Student: Which surface of the target, a flavodoxin-like domain-containing protein from an unclassified Methanosphaera, does this 64-residue minibinder cover?

Tutor: It covers a helical stretch rich in hydrophobic and aromatic side chains, along with neighbouring strands and loops that carry histidines and charged residues. The structures and outcomes we discuss all come from a predictive model, and no binding has been measured.

Student: The target sequence is: MRNLIIYYSYSGKTCLVVNTMKKELNSHVMDIADFNIHKTLLEYMFPTVIDSAITNHYVIHTDYYDTIFIGTPVWFGSITPAIHKVIKDLDLKGKNVILFNTMKIAGADHAIKRAKKVVEKQGANVIAAFTINTNTNKNNIIQSTINTINELKQKNIITS

The starting binder is: MLSKEEYREKKAEMISLLNDALQLMRKNGDNPASAEEILERWKERDPELYEKFMKLYEEVKARQ

Predicted structure:
């Protein structure tokens, strides 16, 4: 099972959740905050392939992965319009998507609902969504993240 | 010679290693602004990961 986690590193607690998920899923990760840095290096290292096609699709290579986890704050209030456009340009047609939120704020459920509409409009299959409460200590964050991933495995939403 | 599937796998791993390196650089207060600076800081911070990345890069580049 090939997993990718797409997220925006707006806090150290979000990174803790994502790093825990990475280990439990044996997944690749993509921090959208680093998108321009990724693009800069890849354009330097592959100059004979550089054109408009090396853009978002080359950096975020979705066709390799079976399941894509997408952090919902990446679209609302915490990212630039340019990063929002990167997510909207992803090729998610027929792709299994799991949405997650690492913020415990009044808008968290709304952020998941809005993200679901955006990715479903791109043809994605949203197969699950979850929130990790990060307003607690590090050990509780790690354990609740592990428990959530194990629940997805037990429900056969993802495979080990 | 890389098959089409091996190429996709190695490219995906290569890009994922870059993300790991950038996370490490951020933890150390690095703020690279150019491709050369990214590679220099990476080699300084984690030479083993850097060499793994460069090996993947050479394999991916050779297919192109």
């Amino acid at each position: 099972m090939r997993n990718l986690i797409i997220y925006y590193s707006y806090s150290g607690k979000t990174c803790l959740v994502v790093n825990t998920m990475k280990k439990e899923l044996n997944s690749h990760v993509m921090d959208i905050a680093d998108f321009n840095i990724h693009k800069t290096l890849l354009e330097y290292m592959f100059p004979t392939v550089i054109d408009s096609a090396i853009t978002n699709h080359y950096v975020i290579h979705t066709d390799y992965y079976d399941t894509i986890f997408i952090g919902t704050p990446v679209w609302f209030g915490s990212i630039t319009p340019a990063i929002h456009k990167v997510i909207k340009d992803l090729d998610l047609k027929g792709k299994n998507v799991i949405l997650f939120n690492t913020m415990k704020i009044a808008g968290a459920d709304h952020a998941i609902k809005r993200a679901k509409k955006v990715v479903e409009k791109q043809g994605a299959n949203v197969i699950a969504a979850f929130t990790i409460n990060t307003n607690t200590n590090k050990n509780n964050i790690i354990q609740s993240t592990i428990n959530t991933i194990n629940e997805l495995k037990q429900k056969n939403i993802i495979t080990s | 010679m890389l098959s089409k599937e091996e190429y996709r796998e190695k490219k995906a791993e290569m890009i994922s290693l870059l993300n790991d390196a950038l996370q490490l650089m951020r933890k150390n207060g690095d703020n690279p602004a150019s491709a050369e600076e990214i590679l220099e800081r990476w080699k300084e911070r984690d030479p083993e990961l850097y060499e793994k990345f460069m090996k993947l890069y050479e394999e991916v580049k050779a297919r192109q």

Each variant is compared with the parent sequence, the best design up to that point. What does I15T+S16Q+E36A+M54L do?

Tutor: It is predicted to bind much worse. In the parent, Ile15 and Ser16 on the binder's first helix touch target Leu42 and His28, Glu36 on the second meets target Tyr44, and Met54 on the third meets target Met45. The variant has no reliable placement, and no change can be singled out.

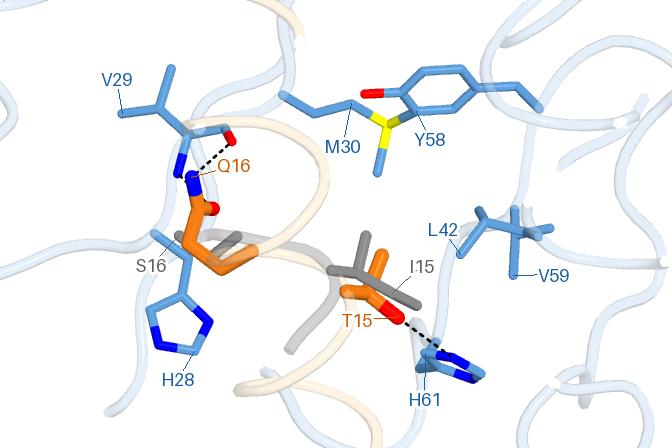
I15T and S16Q near target His28 and Leu42, with old side chains gray, new ones orange and target residues blue. Throughout, dashed lines are the polar contacts of just the one model drawn; some don't hold up in repeat predictions, and the text doesn't count them.

Student: What about L39G, in the second helix?

Tutor: Predicted affinity decreases sharply. Binder Leu39 rests against target Leu41, whereas with glycine the complex has no dependable arrangement. Glycine removes a hydrophobic side chain and tends to loosen helices, and either effect could matter.

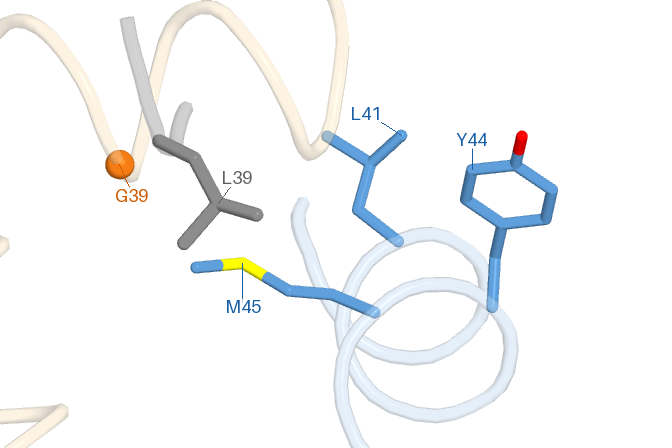
L39G beside target Leu41, Tyr44 and Met45.

Student: And L39W at the same position?

Tutor: The modelled interaction gets weaker. Tryptophan touches target Met45 instead of Leu41. Binder Lys11 gains target His61, but binder Ala35, Glu36 and Ile38 lose contact with target Leu41, Tyr44 and Ile37, respectively. The large ring probably displaces the helix, so leucine seems a better size than either replacement.

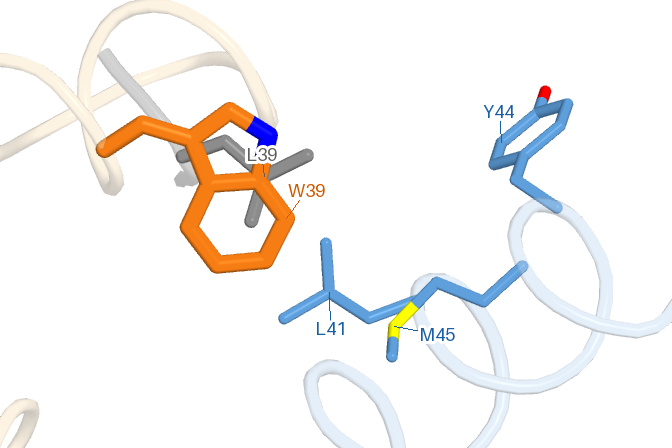
L39W with target Leu41, Tyr44 and Met45.

Student: How does E9Q+A12S+N19D+Q23L fare, all in the first helix?

Tutor: It is predicted to weaken binding greatly, leaving the docking uncertain. In the parent, binder Glu9 and Ala12 lie against target Tyr64. Binder Asn19 touches target Val29 and hydrogen-bonds to the backbone of target Asp31, while binder Gln23 bonds to the target's own Asn19. A new aspartate near Asp31 could be repelled, though that change is not isolated.

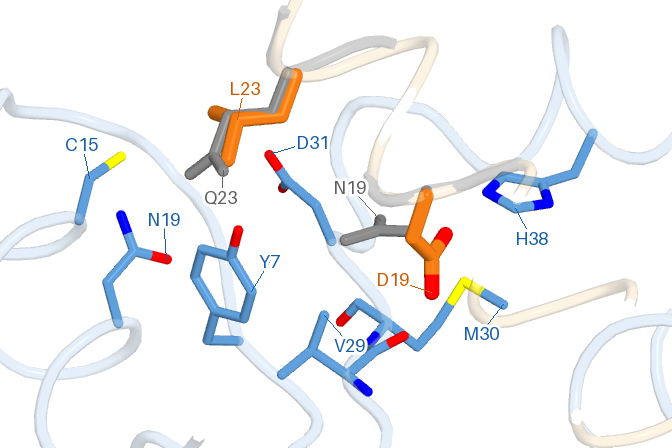
N19D and Q23L, overlaid on the parent's pose, near target Asn19, Val29 and Asp31.

Student: What happens with L18H+L22A+M54L+Y57F, across the first and third helices?

Tutor: This variant is predicted to be very damaging, and no convincing complex emerges. Binder Leu18 normally covers target His38 and Leu41, and binder Leu22 covers target Asp34 and Ile37. Binder Met54 and Tyr57 meet target Met45, with the tyrosine also bonding to its backbone and touching target Phe46. Less hydrophobic packing and the missing hydroxyl may both contribute.

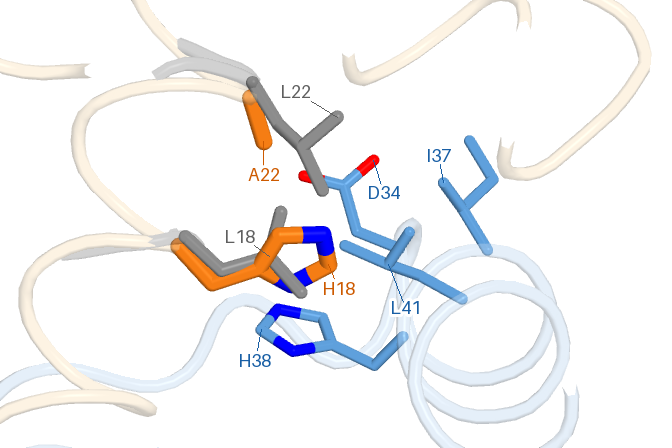
L18H and L22A, superimposed on the parent's pose, with target Asp34, Ile37, His38 and Leu41.

Student: What does the charge reversal R8E do in the first helix?

Tutor: It is predicted to be tolerated, with affinity about the same. Binder Arg8 bonds to the backbone of target Asp63 and touches Tyr64, but sits near the like-charged target Arg2. Glutamate instead touches and hydrogen-bonds to target His61, which binder Lys11 now also meets. Gains and losses may cancel, and the parent stays.

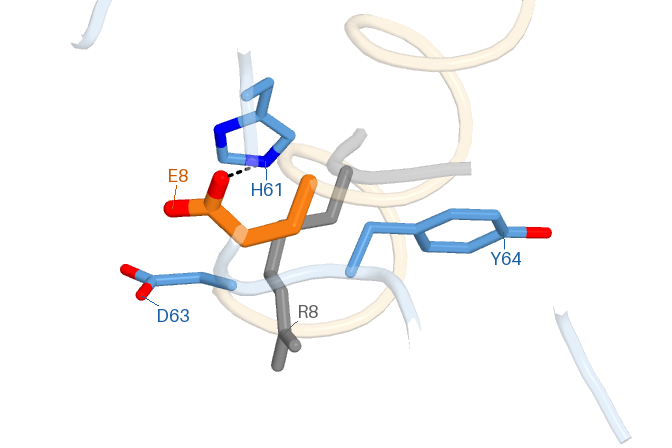
R8E near target His61, Asp63 and Tyr64.

Student: And A35M, in the second helix?

Tutor: That is predicted to bind worse. Methionine keeps alanine's contacts with target Leu41 and Tyr44 and adds Thr40, while binder Glu36 gains a hydrogen bond to that tyrosine. However, binder Ile38 loses target Ile37 and Leu41, suggesting that the long side chain props the helix away.

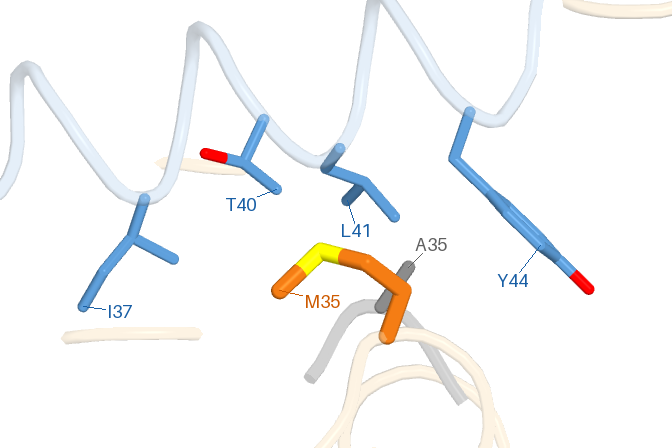
A35M among target Ile37, Thr40, Leu41 and Tyr44.

Student: How about K61W, in the third helix?

Tutor: The modelled interaction gets far weaker. Binder Lys61 only grazes target Phe46, yet with tryptophan the binder has no trustworthy position. A rigid, bulky ring may fit poorly here, but the contacts do not establish a cause.

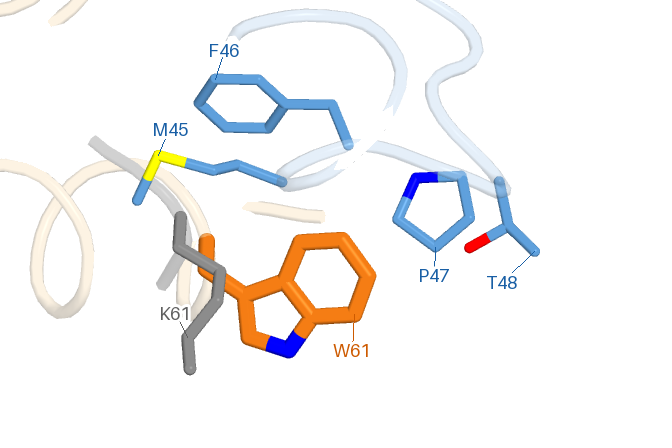
K61W beside target Met45, Phe46 and Pro47.

Student: What comes of E36K, in the second helix?

Tutor: Predicted affinity increases, and this variant becomes the parent sequence. Binder Glu36 lay against target Tyr44, while the lysine has no consistent target partner. The contacts do not explain the gain, although reversing the charge could alter electrostatics within the binder or between the proteins.

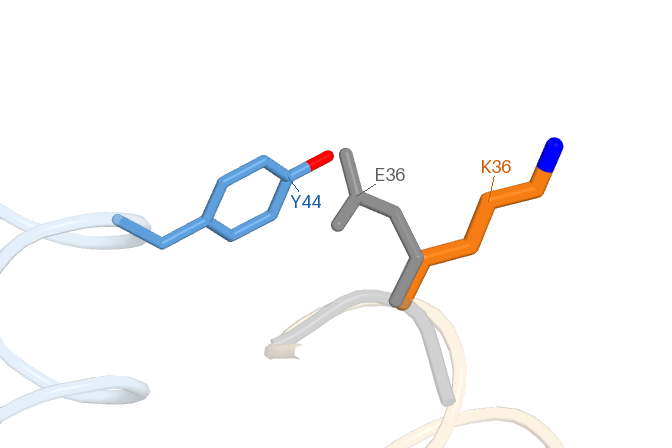
E36K next to target Tyr44.

Student: On that parent, what does M14I+L18G+D20Y+L39F do?

Tutor: It is predicted to bind far worse, with no credible docking. In the first helix, the changes affect Met14 against target Phe46, Leu18 against target His38 and Leu41, and the salt bridge from Asp20 to target Lys22. In the second, Leu39 against target Leu41 is replaced. Any of these could contribute.

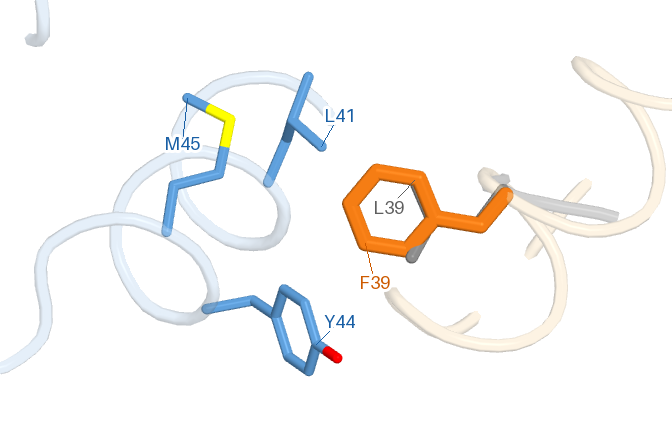
L39F with target Leu41, Tyr44 and Met45.

Student: And A12M, in the first helix?

Tutor: This is predicted to weaken binding. Binder Ala12 touches target Tyr64, and methionine extends to His61 and Tyr65 as well. Binder Arg8 gains a salt bridge to target Asp63, and binder Lys36 and Gln64 reach target Tyr44 and Val49. These added contacts do not account for the decline; perhaps methionine crowds a spot suited to alanine.

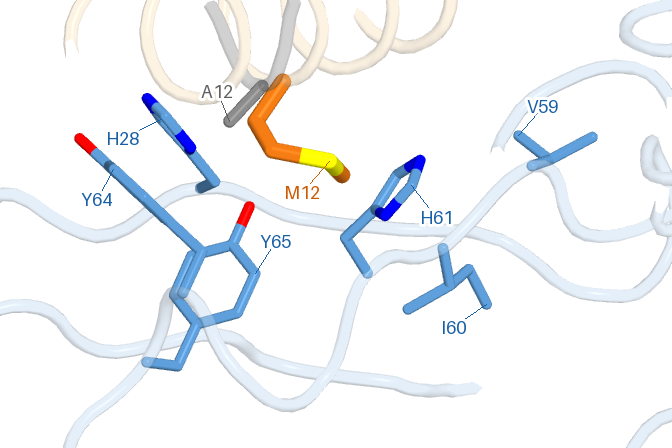
A12M among target His61, Tyr64 and Tyr65.

Student: What does L18G do by itself?

Tutor: Predicted affinity decreases steeply, and the binding pose becomes doubtful. Binder Leu18 loses the side chain that covers target His38 and Leu41, and the first helix may also become less stable. This change alone could account for the outcome of the earlier combination containing it, without clearing its companions.

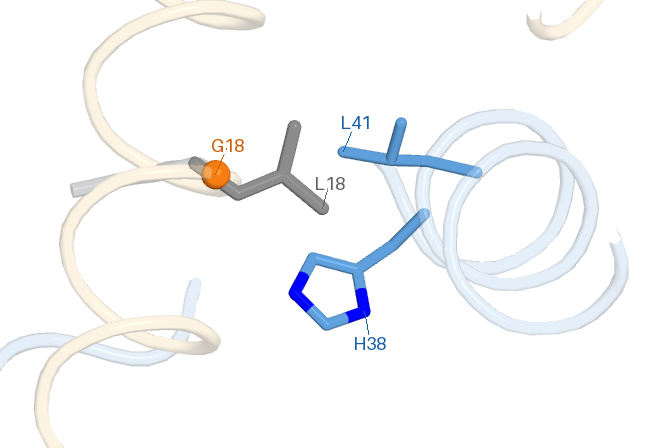
L18G facing target His38 and Leu41.

Student: How does K61R fare?

Tutor: Predicted binding is essentially unchanged, so the parent is kept. Where binder Lys61 brushes target Phe46, arginine hydrogen-bonds to the backbone of target Met45, with no evident benefit. Together with the tryptophan result, this suggests that a flexible, positive side chain suits the position.

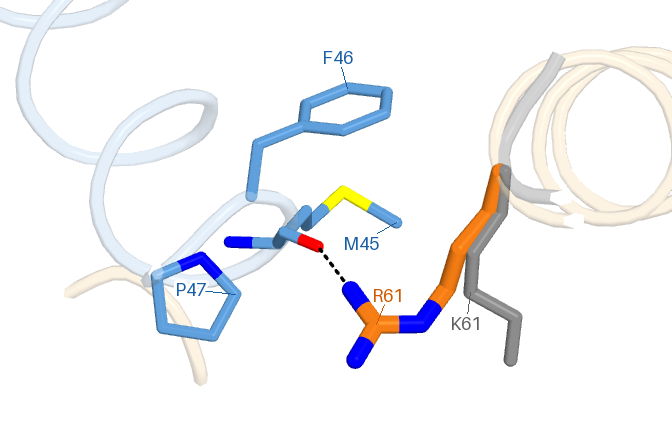
K61R near target Met45, Phe46 and Pro47.

Student: What about E5L+E13R+S16V+Q64E, in the first helix and at the binder's tail?

Tutor: The modelled interaction gets much weaker, and the placement is unresolved. Leucine cannot keep binder Glu5's salt bridge to target Arg2. Binder Ser16 lay against target His28, which binder Glu13 just skimmed, and binder Gln64 touched target Phe46 and bonded to Tyr58. The effects cannot be separated.

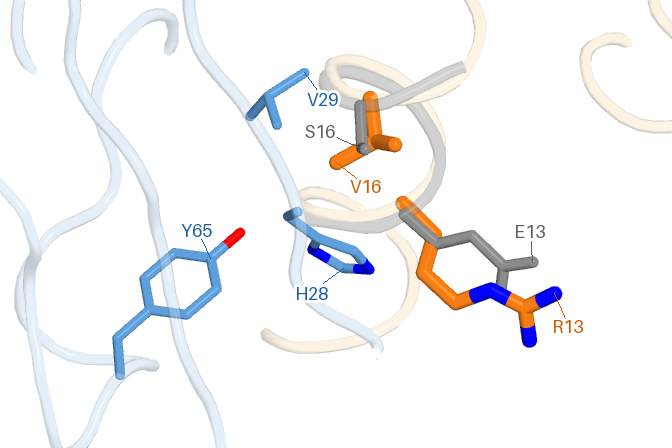
S16V and E13R, laid over the parent's pose, near target His28, Val29 and Tyr65.

Student: And I15A, in the first helix?

Tutor: It is predicted to strengthen binding and is carried forward with E36K. In the parent, binder Ile15 presses on target His61. Alanine only lightly touches target His38, Val59 and His61, while binder Arg8 gains a salt bridge to target Asp63. Removing bulk may let the helix settle better. Threonine here appeared only with other changes, so it does not test that idea.

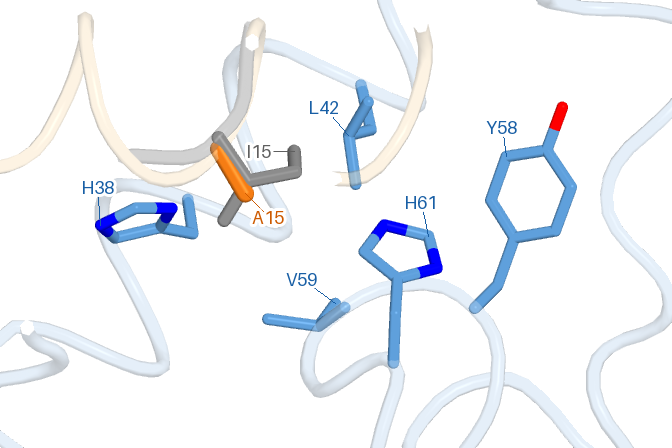
I15A near target His38, Val59 and His61.

Student: What happens with L22F, further along that helix?

Tutor: It is predicted to be highly damaging. Phenylalanine retains leucine's contacts with target Asp34 and Ile37 and adds His38, but binder Phe53 loses target Leu41. The ring may disturb the surrounding packing, though these modest shifts hardly explain so large a drop.

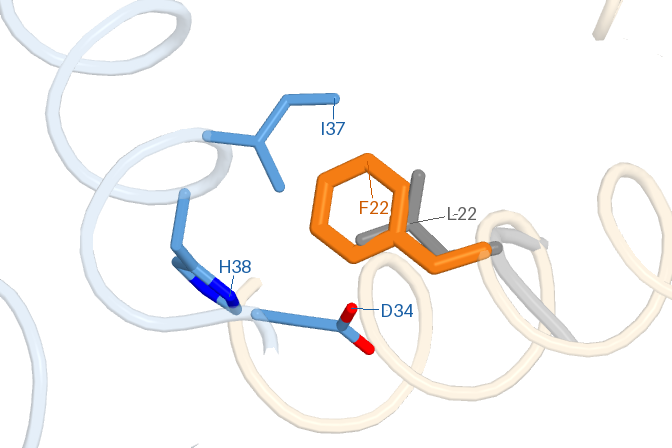
L22F against target Asp34, Ile37 and His38.

Student: How does N19T+Q23H+A35P+Q64L do, spanning the first two helices and the tail?

Tutor: It is predicted to bind better and becomes the parent sequence. Binder Asn19 touched target Val29 and Met30 and bonded to the Asp31 backbone. Threonine touches all of these and hydrogen-bonds to the Val29 backbone and to target His38. Binder position 23 trades a hydrogen bond with target Tyr7 for contact with target Cys15.

Binder Pro35 adds target Thr40 to Leu41 and Tyr44, as methionine did, but is more compact. Binder Leu64 keeps target Phe46 and gives up Val49, while binder Leu39 and Phe53 lose target Tyr44 and Leu41, respectively. Threonine's hydrogen bonds may help, but the credit belongs to the whole set.

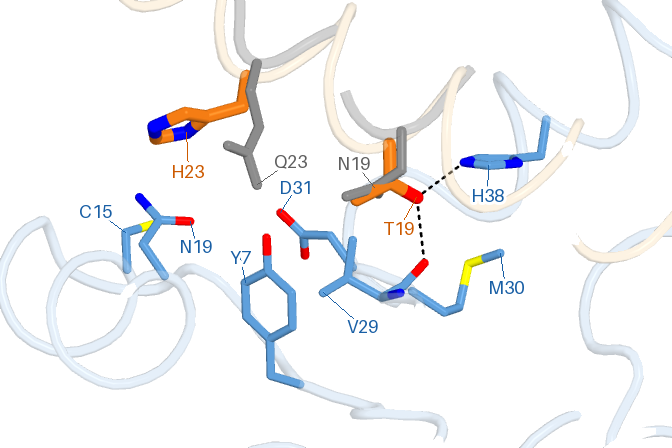
N19T and Q23H with target Tyr7, Cys15, Val29, Asp31 and His38.

Student: What does S16Y do on that background?

Tutor: Predicted affinity decreases. Binder Ser16 touches target His28 and hydrogen-bonds to the Val29 backbone. Tyrosine keeps His28 but bonds to and lies against target Lys22 instead. Binder Thr19 loses target Met30 and Asp31, and binder Arg8 loses its bond to the target Asp63 backbone. The ring probably lifts the helix off the strand.

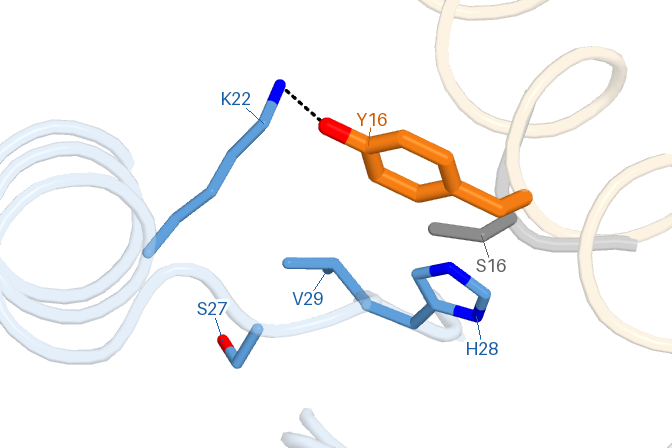
S16Y beside target Lys22, His28 and Val29.

Student: And K11E+E13S+S16G+M54I, in the first and third helices?

Tutor: This variant is predicted to bind much worse. Binder position 11 still touches target His61, but positions 13 and 16 let go of target His28, the Ser16 bond to target Val29 disappears, and position 54 leaves target Met45. Binder Arg8 also loses its backbone bond to target Asp63, and binder Ala12 and Thr19 lose target Tyr65 and Met30. The grip seems to loosen widely, with no single change proven responsible.

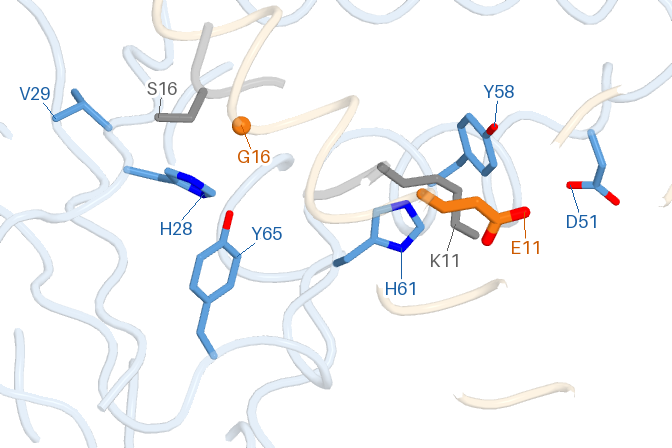
K11E and S16G near target His28, Val29 and His61.

Student: Which design comes out best overall?

Tutor: The one carrying I15A+N19T+Q23H+A35P+E36K+Q64L. It is predicted to bind far better than the start, and its modelled interface is confident.

Its sequence is: MLSKEEYREKKAEMASLLTDALHLMRKNGDNPASPKEILERWKERDPELYEKFMKLYEEVKARL

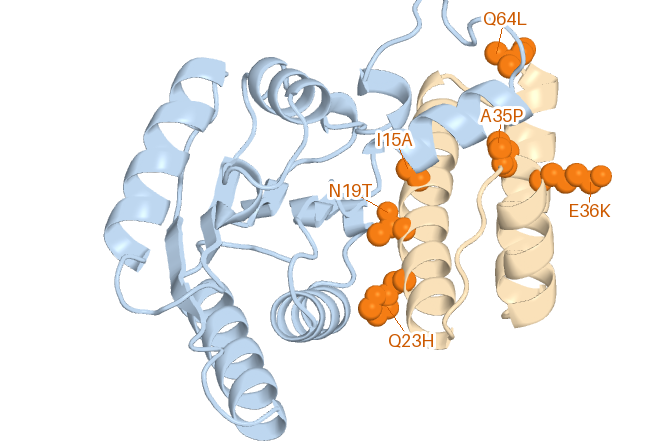
The final complex, with the target pale blue, the binder pale orange and side chains that differ from the start as orange spheres.

Student: What does this target want from a binder?

Tutor: The predictions favor medium-sized hydrophobic side chains on the target's helical patch: binder Leu18 on His38 and Leu41, Leu22 on Asp34 and Ile37, and Leu39 on Leu41 and Met45. Binder Met14, Phe53, Met54, Tyr57, Val60 and Leu64 surround target Met45 and Phe46, although none is changed alone.

They favor compact residues where the helices seem to approach closely: binder Ala12, Ala15, Ser16, and alanine or proline at 35. Binder Ser16 and Thr19 supply hydrogen bonds to the target Val29 backbone. The charged partners remain in the best design, with binder Glu5 paired to target Arg2, Asp20 to target Lys22, and Arg26 to target Asp31 and Asp34. Lysine is preferred to glutamate at binder position 36, and either lysine or arginine suits 61.

The predictions argue against glycine at binder positions 18 and 39, methionine at 12 and 35, and the aromatic replacements at 16, 22, 39 and 61. On this surface, a larger side chain often reaches more of the target while weakening the modelled interaction.